Changes to a minibinder against a Methylobacterium DUF1801 protein

The starting design was a helical minibinder of 75 residues that laid its third helix, its fourth helix and its C-terminal tail against the DUF1801 domain-containing protein from Methylobacterium. All structures and binding effects described here were computed, and none was tested by experiment.

Target sequence: MRLRDLTPAETAAVEARRSEVREALSRIDAAWKPTAEAIAAAPFMDDFEARRGGLFGLCWGHPTHGHAFVTSTPIVHHGEGWAVTESGRLYILGGARPAAEERLDKVLSGRRGRGRPIVDFDAPVPEADADEAFKP

Starting binder sequence: SIIRMIKKTAKFFKKSKGGRKVYRKAKRLLRRVKRLERSPENDSRAYRELYEIIFEYMRENPEMAEELISLFPHD

Modelled complex:
């Protein structure tokens, strides 16, 4: 078993972030630009820290790992709320860890994540609503 | 599984410099997880707690961070 699924509120926040990233990427004309399908399917990473040019964080919707901790390959392109790695994978980014925010302010200042982490593990999860939200 | 990941992480802490305190935390977490009913909520709380223990260790032992992270899924 793995990380819980996102709540409806968390999902809405991630989808708002994905839409903002789609808009930002639409202004880029480069061969490396993720496709619309890749943006729609991109994993979401939250509470992350930069490590050796890549990211370590809590990830949802990873094609191989699902909902788990993930270490990315080095970042080769990035912007507000998104990063593309050497492997070609696009990540939609939530917020950096508070300690990582301090380091990011020194080295990476605002380029990869925005604000506080989106997922709040301390918030209560309505059991009935959570089940209903994930049923087809 | 969360149990397998906690065991792997605890084994790393047991063998590694500066790992004694977090090893005890990881073992305590493992015992609690084994007693609890499996649920997305319980598993996520355990995942979050393990994640925090990992960062505690890396903060105190930054030279060991890359080796520890190599235990976890890569992209």
């Amino acid at each position: 078993m793995r990380l819980r699924d996102l709540t409806p509120a968390e999902t809405a926040a991630v989808e708002a972030r994905r839409s903002e990233v789609r808009e930002a990427l639409s202004r880029i004309d480069a061969a490396w630009k993720p496709t619309a399908e890749a943006i729609a399917a991109a994993p979401f990473m939250d509470d992350f820290e930069a490590r050796r040019g890549g990211l370590f964080g809590l990830c949802w919707g990873h094609p191989t790992h699902g909902h788990a901790f993930v270490t990315s390959t080095p970042i080769v392109h990035h912007g507000e709320g998104w990063a593309v790695t050497e492997s070609g994978r696009l990540y939609i980014l939530g917020g950096a860890r508070p300690a990582a925010e301090e380091r990011l302010d020194k080295v990476l200042s605002g380029r990869r994540g925005r604000g506080r982490p989106i997922v709040d593990f301390d918030a209560p999860v309505p059991e009935a609503d959570a089940d209903e939200a994930f049923k087809p | 599984s969360i149990i397998r990941m906690i065991k792997k992480t605890a084994k790393f802490f047991k063998k590694s410099k500066g790992g004694r305190k977090v090893y005890r935390k990881a073992k305590r977490l493992l015992r609690r997880v084994k007693r609890l009913e499996r649920s997305p909520e319980n598993d996520s709380r355990a995942y979050r707690e393990l994640y925090e223990i990992i960062f505690e260790y890396m903060r105190e032992n930054p030279e060991m961070a890359e080796e520890l992270i190599s235990l976890f899924p890569h992209d």

The binder's third helix crossed a patch of target strands bearing F56, L58 and F69, covering it with Y47, L50, Y51, I54, F55 and M58. Charged target residues, including D47, E49, R51, R52 and R97, bordered the patch. The fourth helix approached target R51 and R52, and the tail made backbone hydrogen bonds with target T71.

The first mutant carried D75->L at the tip of the binder's tail. The aspartate had formed a salt bridge with target R89, hydrogen bonds with S87 and Y91, and a backbone hydrogen bond with T71. The change was predicted to destabilize the complex severely, and the starting design was kept. The mutant could not be placed reliably on the target. Leucine has neither charge nor side-chain hydrogen bonding, so it probably failed to anchor the tail at this polar site.

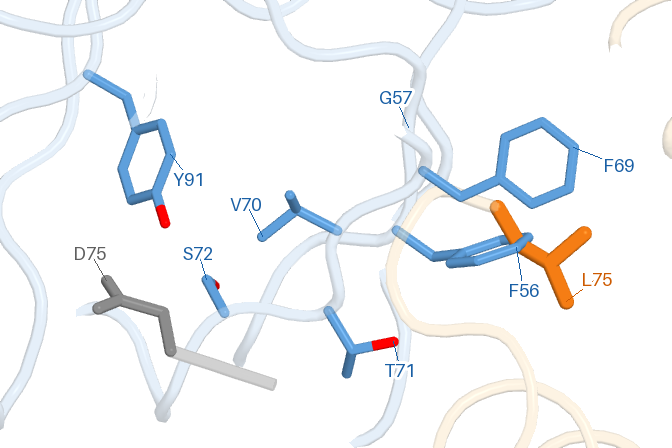
D75->L laid onto the earlier pose near target T71, S72 and Y91, with the old side chain gray, the new one orange and target residues blue. Dashes in these pictures mark polar contacts in a single prediction; the text counts only contacts that most of the models share.

The next mutant combined F55->Y in the third helix with P73->S in the tail. F55 had rested against target E49, F56 and R97, while P73 had touched H65 and made a backbone hydrogen bond with T71. Together the changes brought a decline in predicted binding and were dropped. Y55 kept target E49 and R97 but lost F56, S73 stayed by H65 but lost the bond to T71, and binder Y51 no longer packed against target D47. Poorer aromatic packing or a floppier tail could each have been responsible.

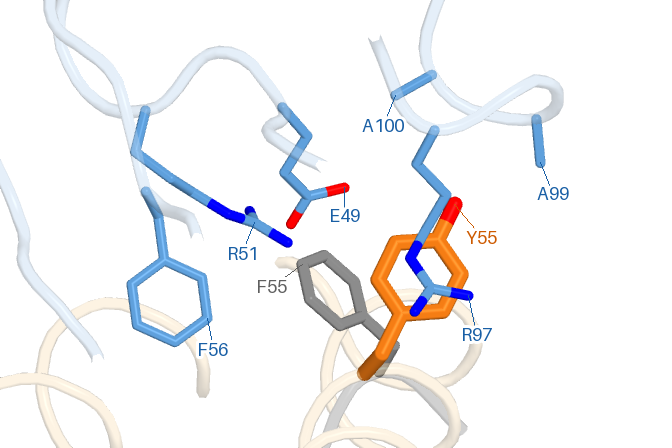
F55->Y beside target E49, R51, F56 and R97.

Y47->V and Y51->I replaced two tyrosines of the third helix with smaller, branched side chains. Y47 had contacted target R2, L3, A68 and F69. Y51 had lain against D47, F56, G57, L58 and F69 and hydrogen bonded to the D47 backbone. With this pair, the binder's modeled hold on the target loosened. No dependable pose emerged. The loss of aromatic surface or of the hydrogen bond may have mattered, but the two changes could not be judged separately.

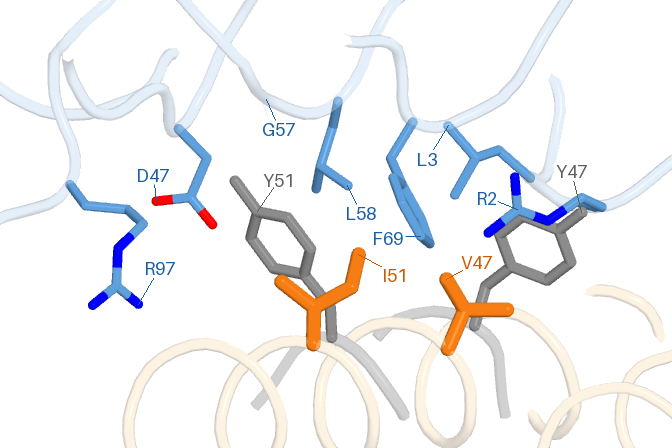
Y47->V and Y51->I among target R2, L3, D47, L58 and F69.

Y51->R put a long, positive side chain where the binder's tyrosine had joined the target's hydrophobic patch to the D47 backbone. Of the two, the starting design and this mutant, the starting design was by far the better predicted binder. The mutant's position on the target was uncertain. Arginine might seem a partner for target D47, but its charge was probably hard to accommodate beside F56, L58 and F69, with the positive R97 also nearby.

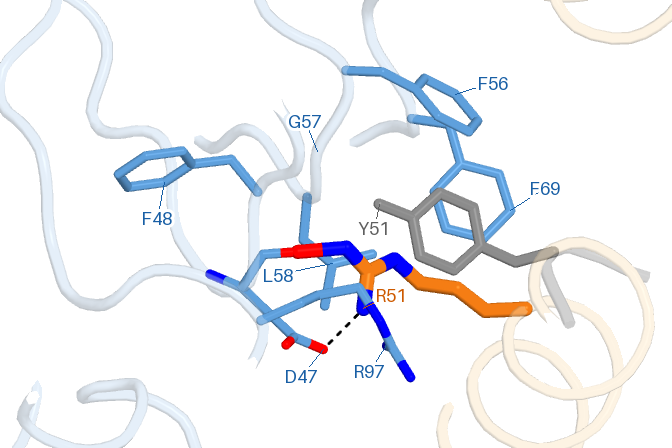
Y51->R near target D47, F56, L58, F69 and R97.

D43->I and D75->Q removed two negative charges from the binder. D43, early in the third helix, had touched only target M1, whereas D75 had engaged T71, S87, R89 and Y91. The computed outcome was a much less stable complex, with no trustworthy pose to inspect. Glutamine can hydrogen bond but cannot form a salt bridge with target R89. That would fit the leucine result at the same position, although the change at 43 may have contributed.

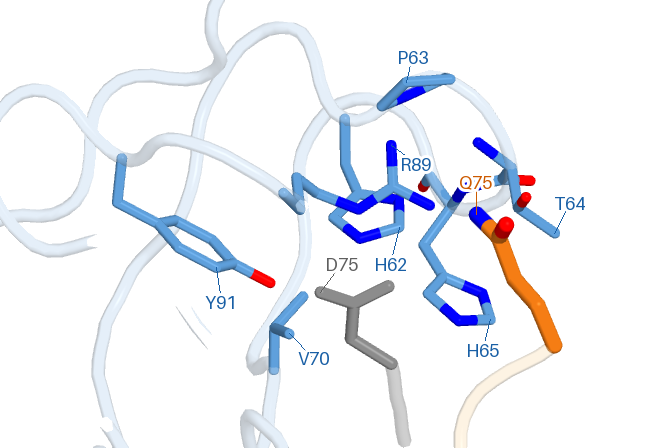
D75->Q laid onto the earlier pose, near target H62, H65, R89 and Y91.

D43->K reversed the charge of the binder residue that had leaned on target M1. It brought an improvement in predicted binding, and this mutant became the best design so far, with K43 carried forward. The lysine had no persistent contact with the target, so direct contacts did not explain the gain. A more favorable long-range interaction with acidic target residues was one possibility.

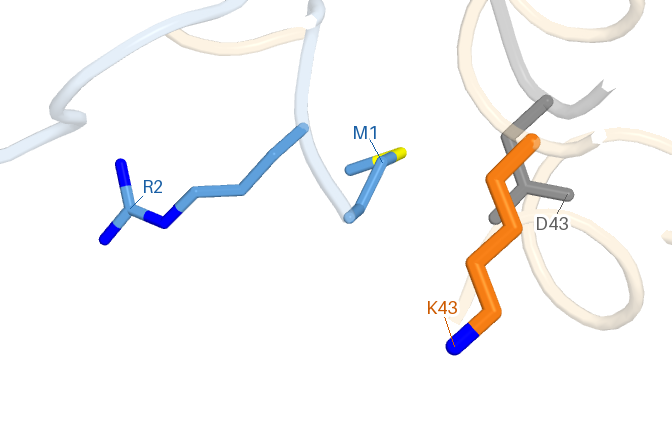
D43->K beside target M1 and R2.

On that background, D75->N exchanged the tail's carboxylate side chain for an amide of nearly the same size. The aspartate had still been bonded to target T71, S87 and Y91 and paired with R89. With asparagine, the predicted hold loosened greatly, and D75 was retained. The pose shifted, and N75 kept the bonds to target T71 and S87 but lost R89 and Y91. Because the shape hardly changed, this was good evidence that the position depended on its negative charge.

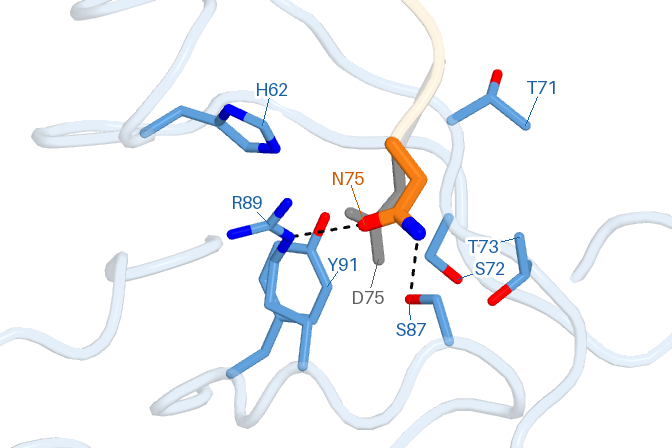
D75->N among target H62, T71, S87, R89 and Y91.

P73->G altered the tail residue that had sat against target H65 and bonded through its backbone to T71. Between this mutant and the best design so far, the prediction strongly favored the latter. The binder took a different pose, in which G73 only grazed target M1 and H65. Proline restricts the backbone and glycine frees it, so the ring probably held the tail in shape for pairing with T71. The earlier mutant containing S73 had lost that bond too.

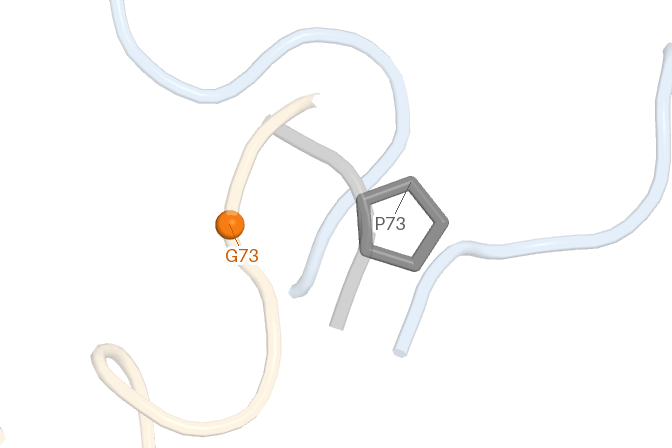
P73->G with the old binder laid onto the new pose and no target residue near enough to draw.

S44->Y and F55->I both lay in the third helix. S44 had touched target R4 and hydrogen bonded to its backbone, and F55 had contacted E49, F56 and R97. The pair was predicted to destabilize the complex greatly and was set aside. No reliable placement was found. Tyrosine may have been too bulky for the serine's close approach, or isoleucine a poor substitute for a flat ring against target F56 and R97.

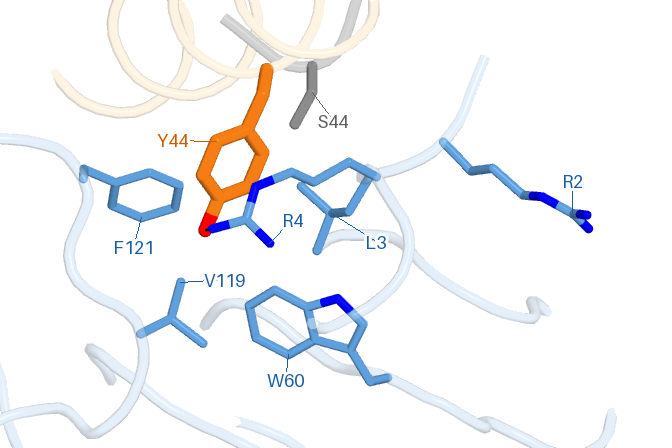
S44->Y near target R2, L3, R4, W60 and F121.

Another mutant joined R31->H in the second helix to M58->R in the third. R31 had made no lasting target contact, while M58 had lain against target R51 and F56. These changes gave a steep decline in predicted binding. H31 stayed off the interface. R58 gained a salt bridge with target E49 and a hydrogen bond to the A50 backbone, but left F56 and sat close to the positive R51 and R103. Binder E66 also gained a salt bridge with target R51, while binder Y47 and I69 lost touch with A68 and T71, respectively. Repulsion and lost hydrophobic packing plausibly outweighed the new bonds, though an effect of H31 could not be excluded.

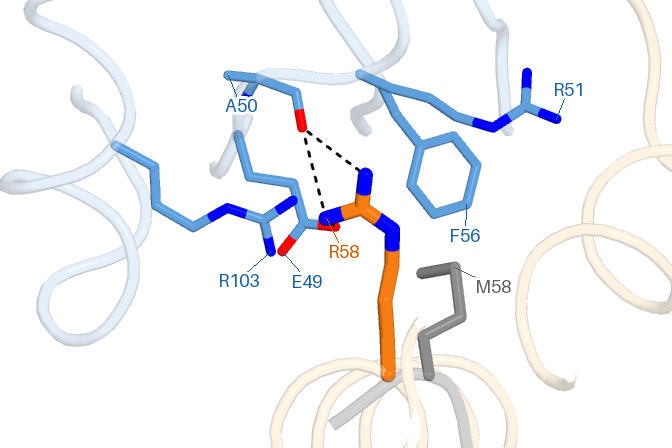
M58->R among target E49, A50, R51, F56 and R103.

L50->P changed a residue in the middle of the third helix that had packed against target F69. The binder's expected hold became far looser, and its position could not be established with confidence. Proline lacks the backbone hydrogen that a helix uses for bonding, so it probably distorted the helix carrying most of the interface.

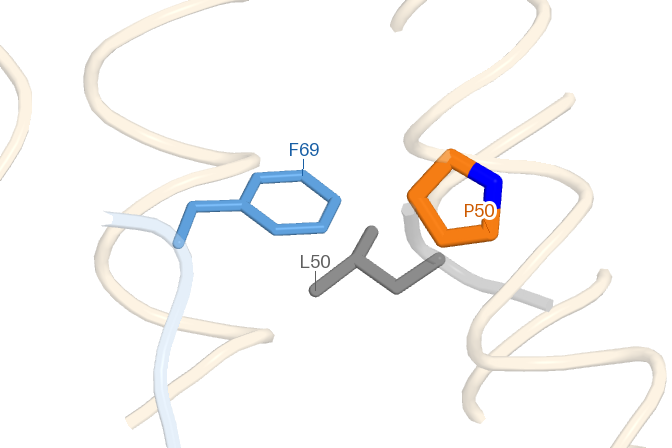
L50->P beside target F69.

F55->Y was then made alone, adding a hydroxyl to the binder ring that had touched target E49, F56 and R97. Of the two designs, the best design so far remained much the better predicted binder. The mutant had no well-defined pose. This time the loss could be assigned to the tyrosine, whose hydroxyl perhaps lacked room or a suitable partner.

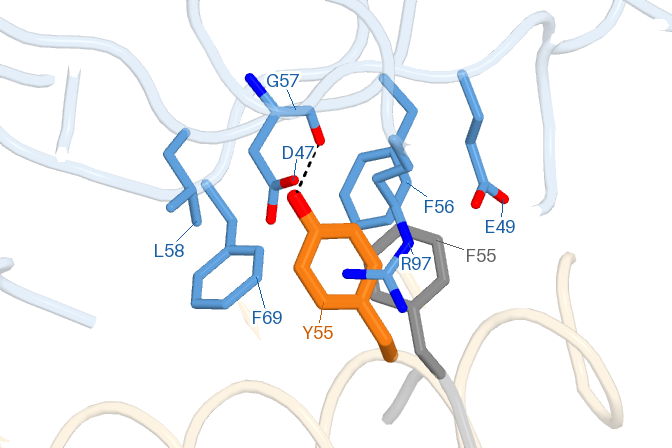
F55->Y near target D47, E49, F56 and R97.

E52->A in the third helix came with I69->L in the fourth. E52 had formed a salt bridge with target R97 while lying near the like-charged D47, and I69 had contacted R51, F56 and T71. The modeled complex was strongly destabilized, and neither change was kept. The pose was too uncertain to show new contacts. Losing the salt bridge may have cost more than relieving the repulsion gained, or leucine's different branching may have fitted poorly.

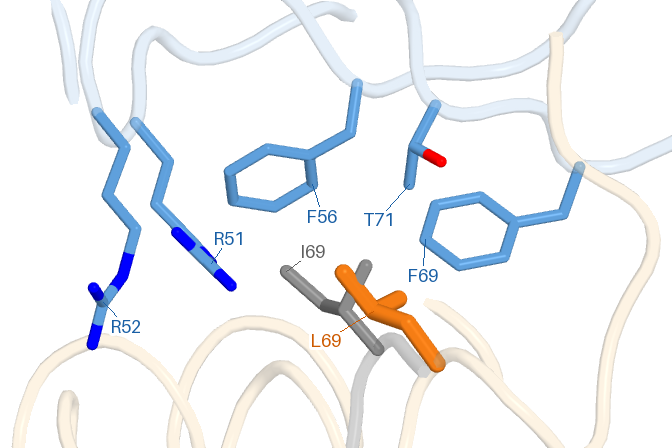
I69->L near target R51, R52, F56 and T71.

I69->M placed a longer, unbranched side chain where the binder's isoleucine had met target R51, F56 and T71. What followed was a large decline in computed binding. M69 reached the same target residues. Elsewhere, binder S44 gained contact with target F121, while binder Y47 lost its contact with A68 and a hydrogen bond to the F69 backbone. The local contacts did not explain the loss, though the distant differences hinted at altered seating of the third helix.

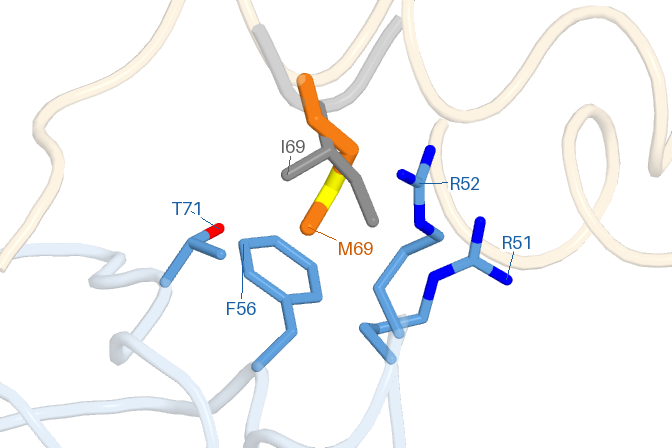
I69->M beside target R51, R52, F56 and T71.

M5->I in the first helix was paired with L50->F in the third. M5 had had no regular target partner, and L50 had touched target F69. With both changes, the predicted hold weakened sharply. I5 remained out of contact, and F50 still met F69. Binder P40 and S44 picked up target V125 and F121, respectively, and S44 stopped packing against R4. Binder Y47 gained a hydrogen bond to the R2 backbone but lost A68 and its bond to the F69 backbone. The larger ring may have nudged the helix, although neither change was tested alone.

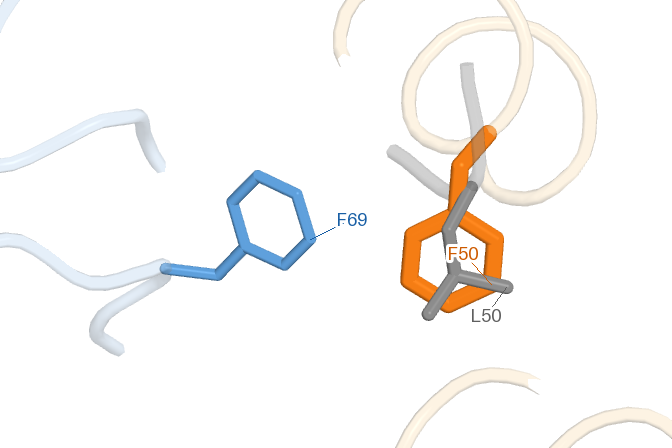
L50->F beside target F69.

Y51->N and I69->E made a position in each of the third and fourth helices more polar. Y51 had covered target D47, F56, G57, L58 and F69 and bonded to the D47 backbone, while I69 had touched R51, F56 and T71. Compared with the best design so far, the mutant was the better predicted binder, and both changes were kept. The pose shifted. N51 preserved the bond to the D47 backbone and the contact with F69, and E69 formed salt bridges with target R51 and R52 while still touching F56. Binder K43 now paired with target D5 and binder M5 reached A68, although S44 lost its packing against R4, and Y47 against L3 and A68. Glutamate probably suited the neighboring arginines, and asparagine supplied a hydrogen bond without bringing a charge onto the hydrophobic patch. Their separate contributions remained unknown.

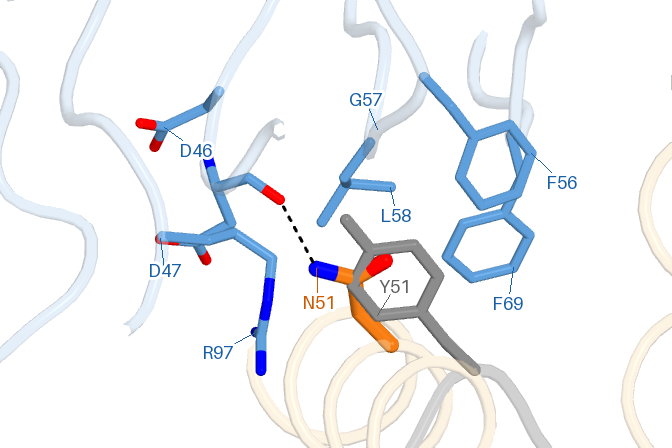
Y51->N among target D46, D47, F56, L58 and F69.

The best design overall carried D43->K, Y51->N and I69->E. It was predicted to bind far better than the starting design, and its interface was modeled with confidence.

Final binder sequence: SIIRMIKKTAKFFKKSKGGRKVYRKAKRLLRRVKRLERSPENKSRAYRELNEIIFEYMRENPEMAEELESLFPHD

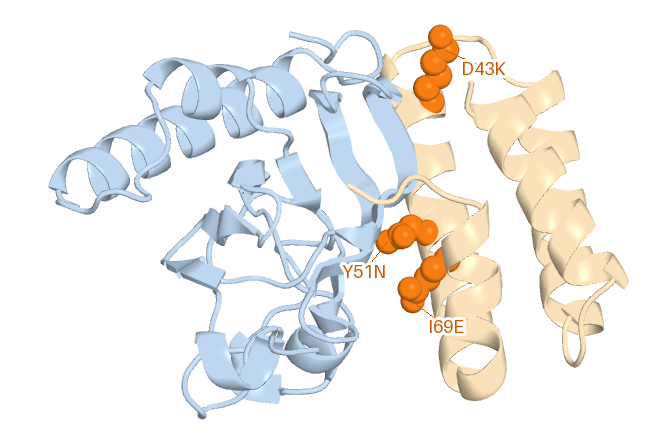
The whole final complex, with the target pale blue, the binder pale orange and side chains that differ from the start shown as orange spheres.

The predictions favored a binder that covered target F56 and F69 with hydrophobic side chains, here L50, I54, F55, M58 and F72, assisted by M5. In the final pose, binder Y47 extended this cover to target L58, W60 and H67. Position 51 did best with a neutral side chain able to bond to the target D47 backbone. Around the patch, the favored design matched charges: binder K43 with target D5, R48 with E10, D46 and D47, E52 with R97, E66 with R52, and E69 with R51 and R52. In the tail, the predictions favored proline at 73 for backbone pairing with target T71, and aspartate at 75 for R89 and Y91.

The predictions disfavored neutralizing binder position 75, making 73 flexible, putting proline at 50 in the third helix, adding a hydroxyl to F55, and placing arginine at 51 or methionine at 69. Larger side chains at 44 and 50, arginine at 58 and alanine at 52 also looked unfavorable, though each was seen only alongside another change.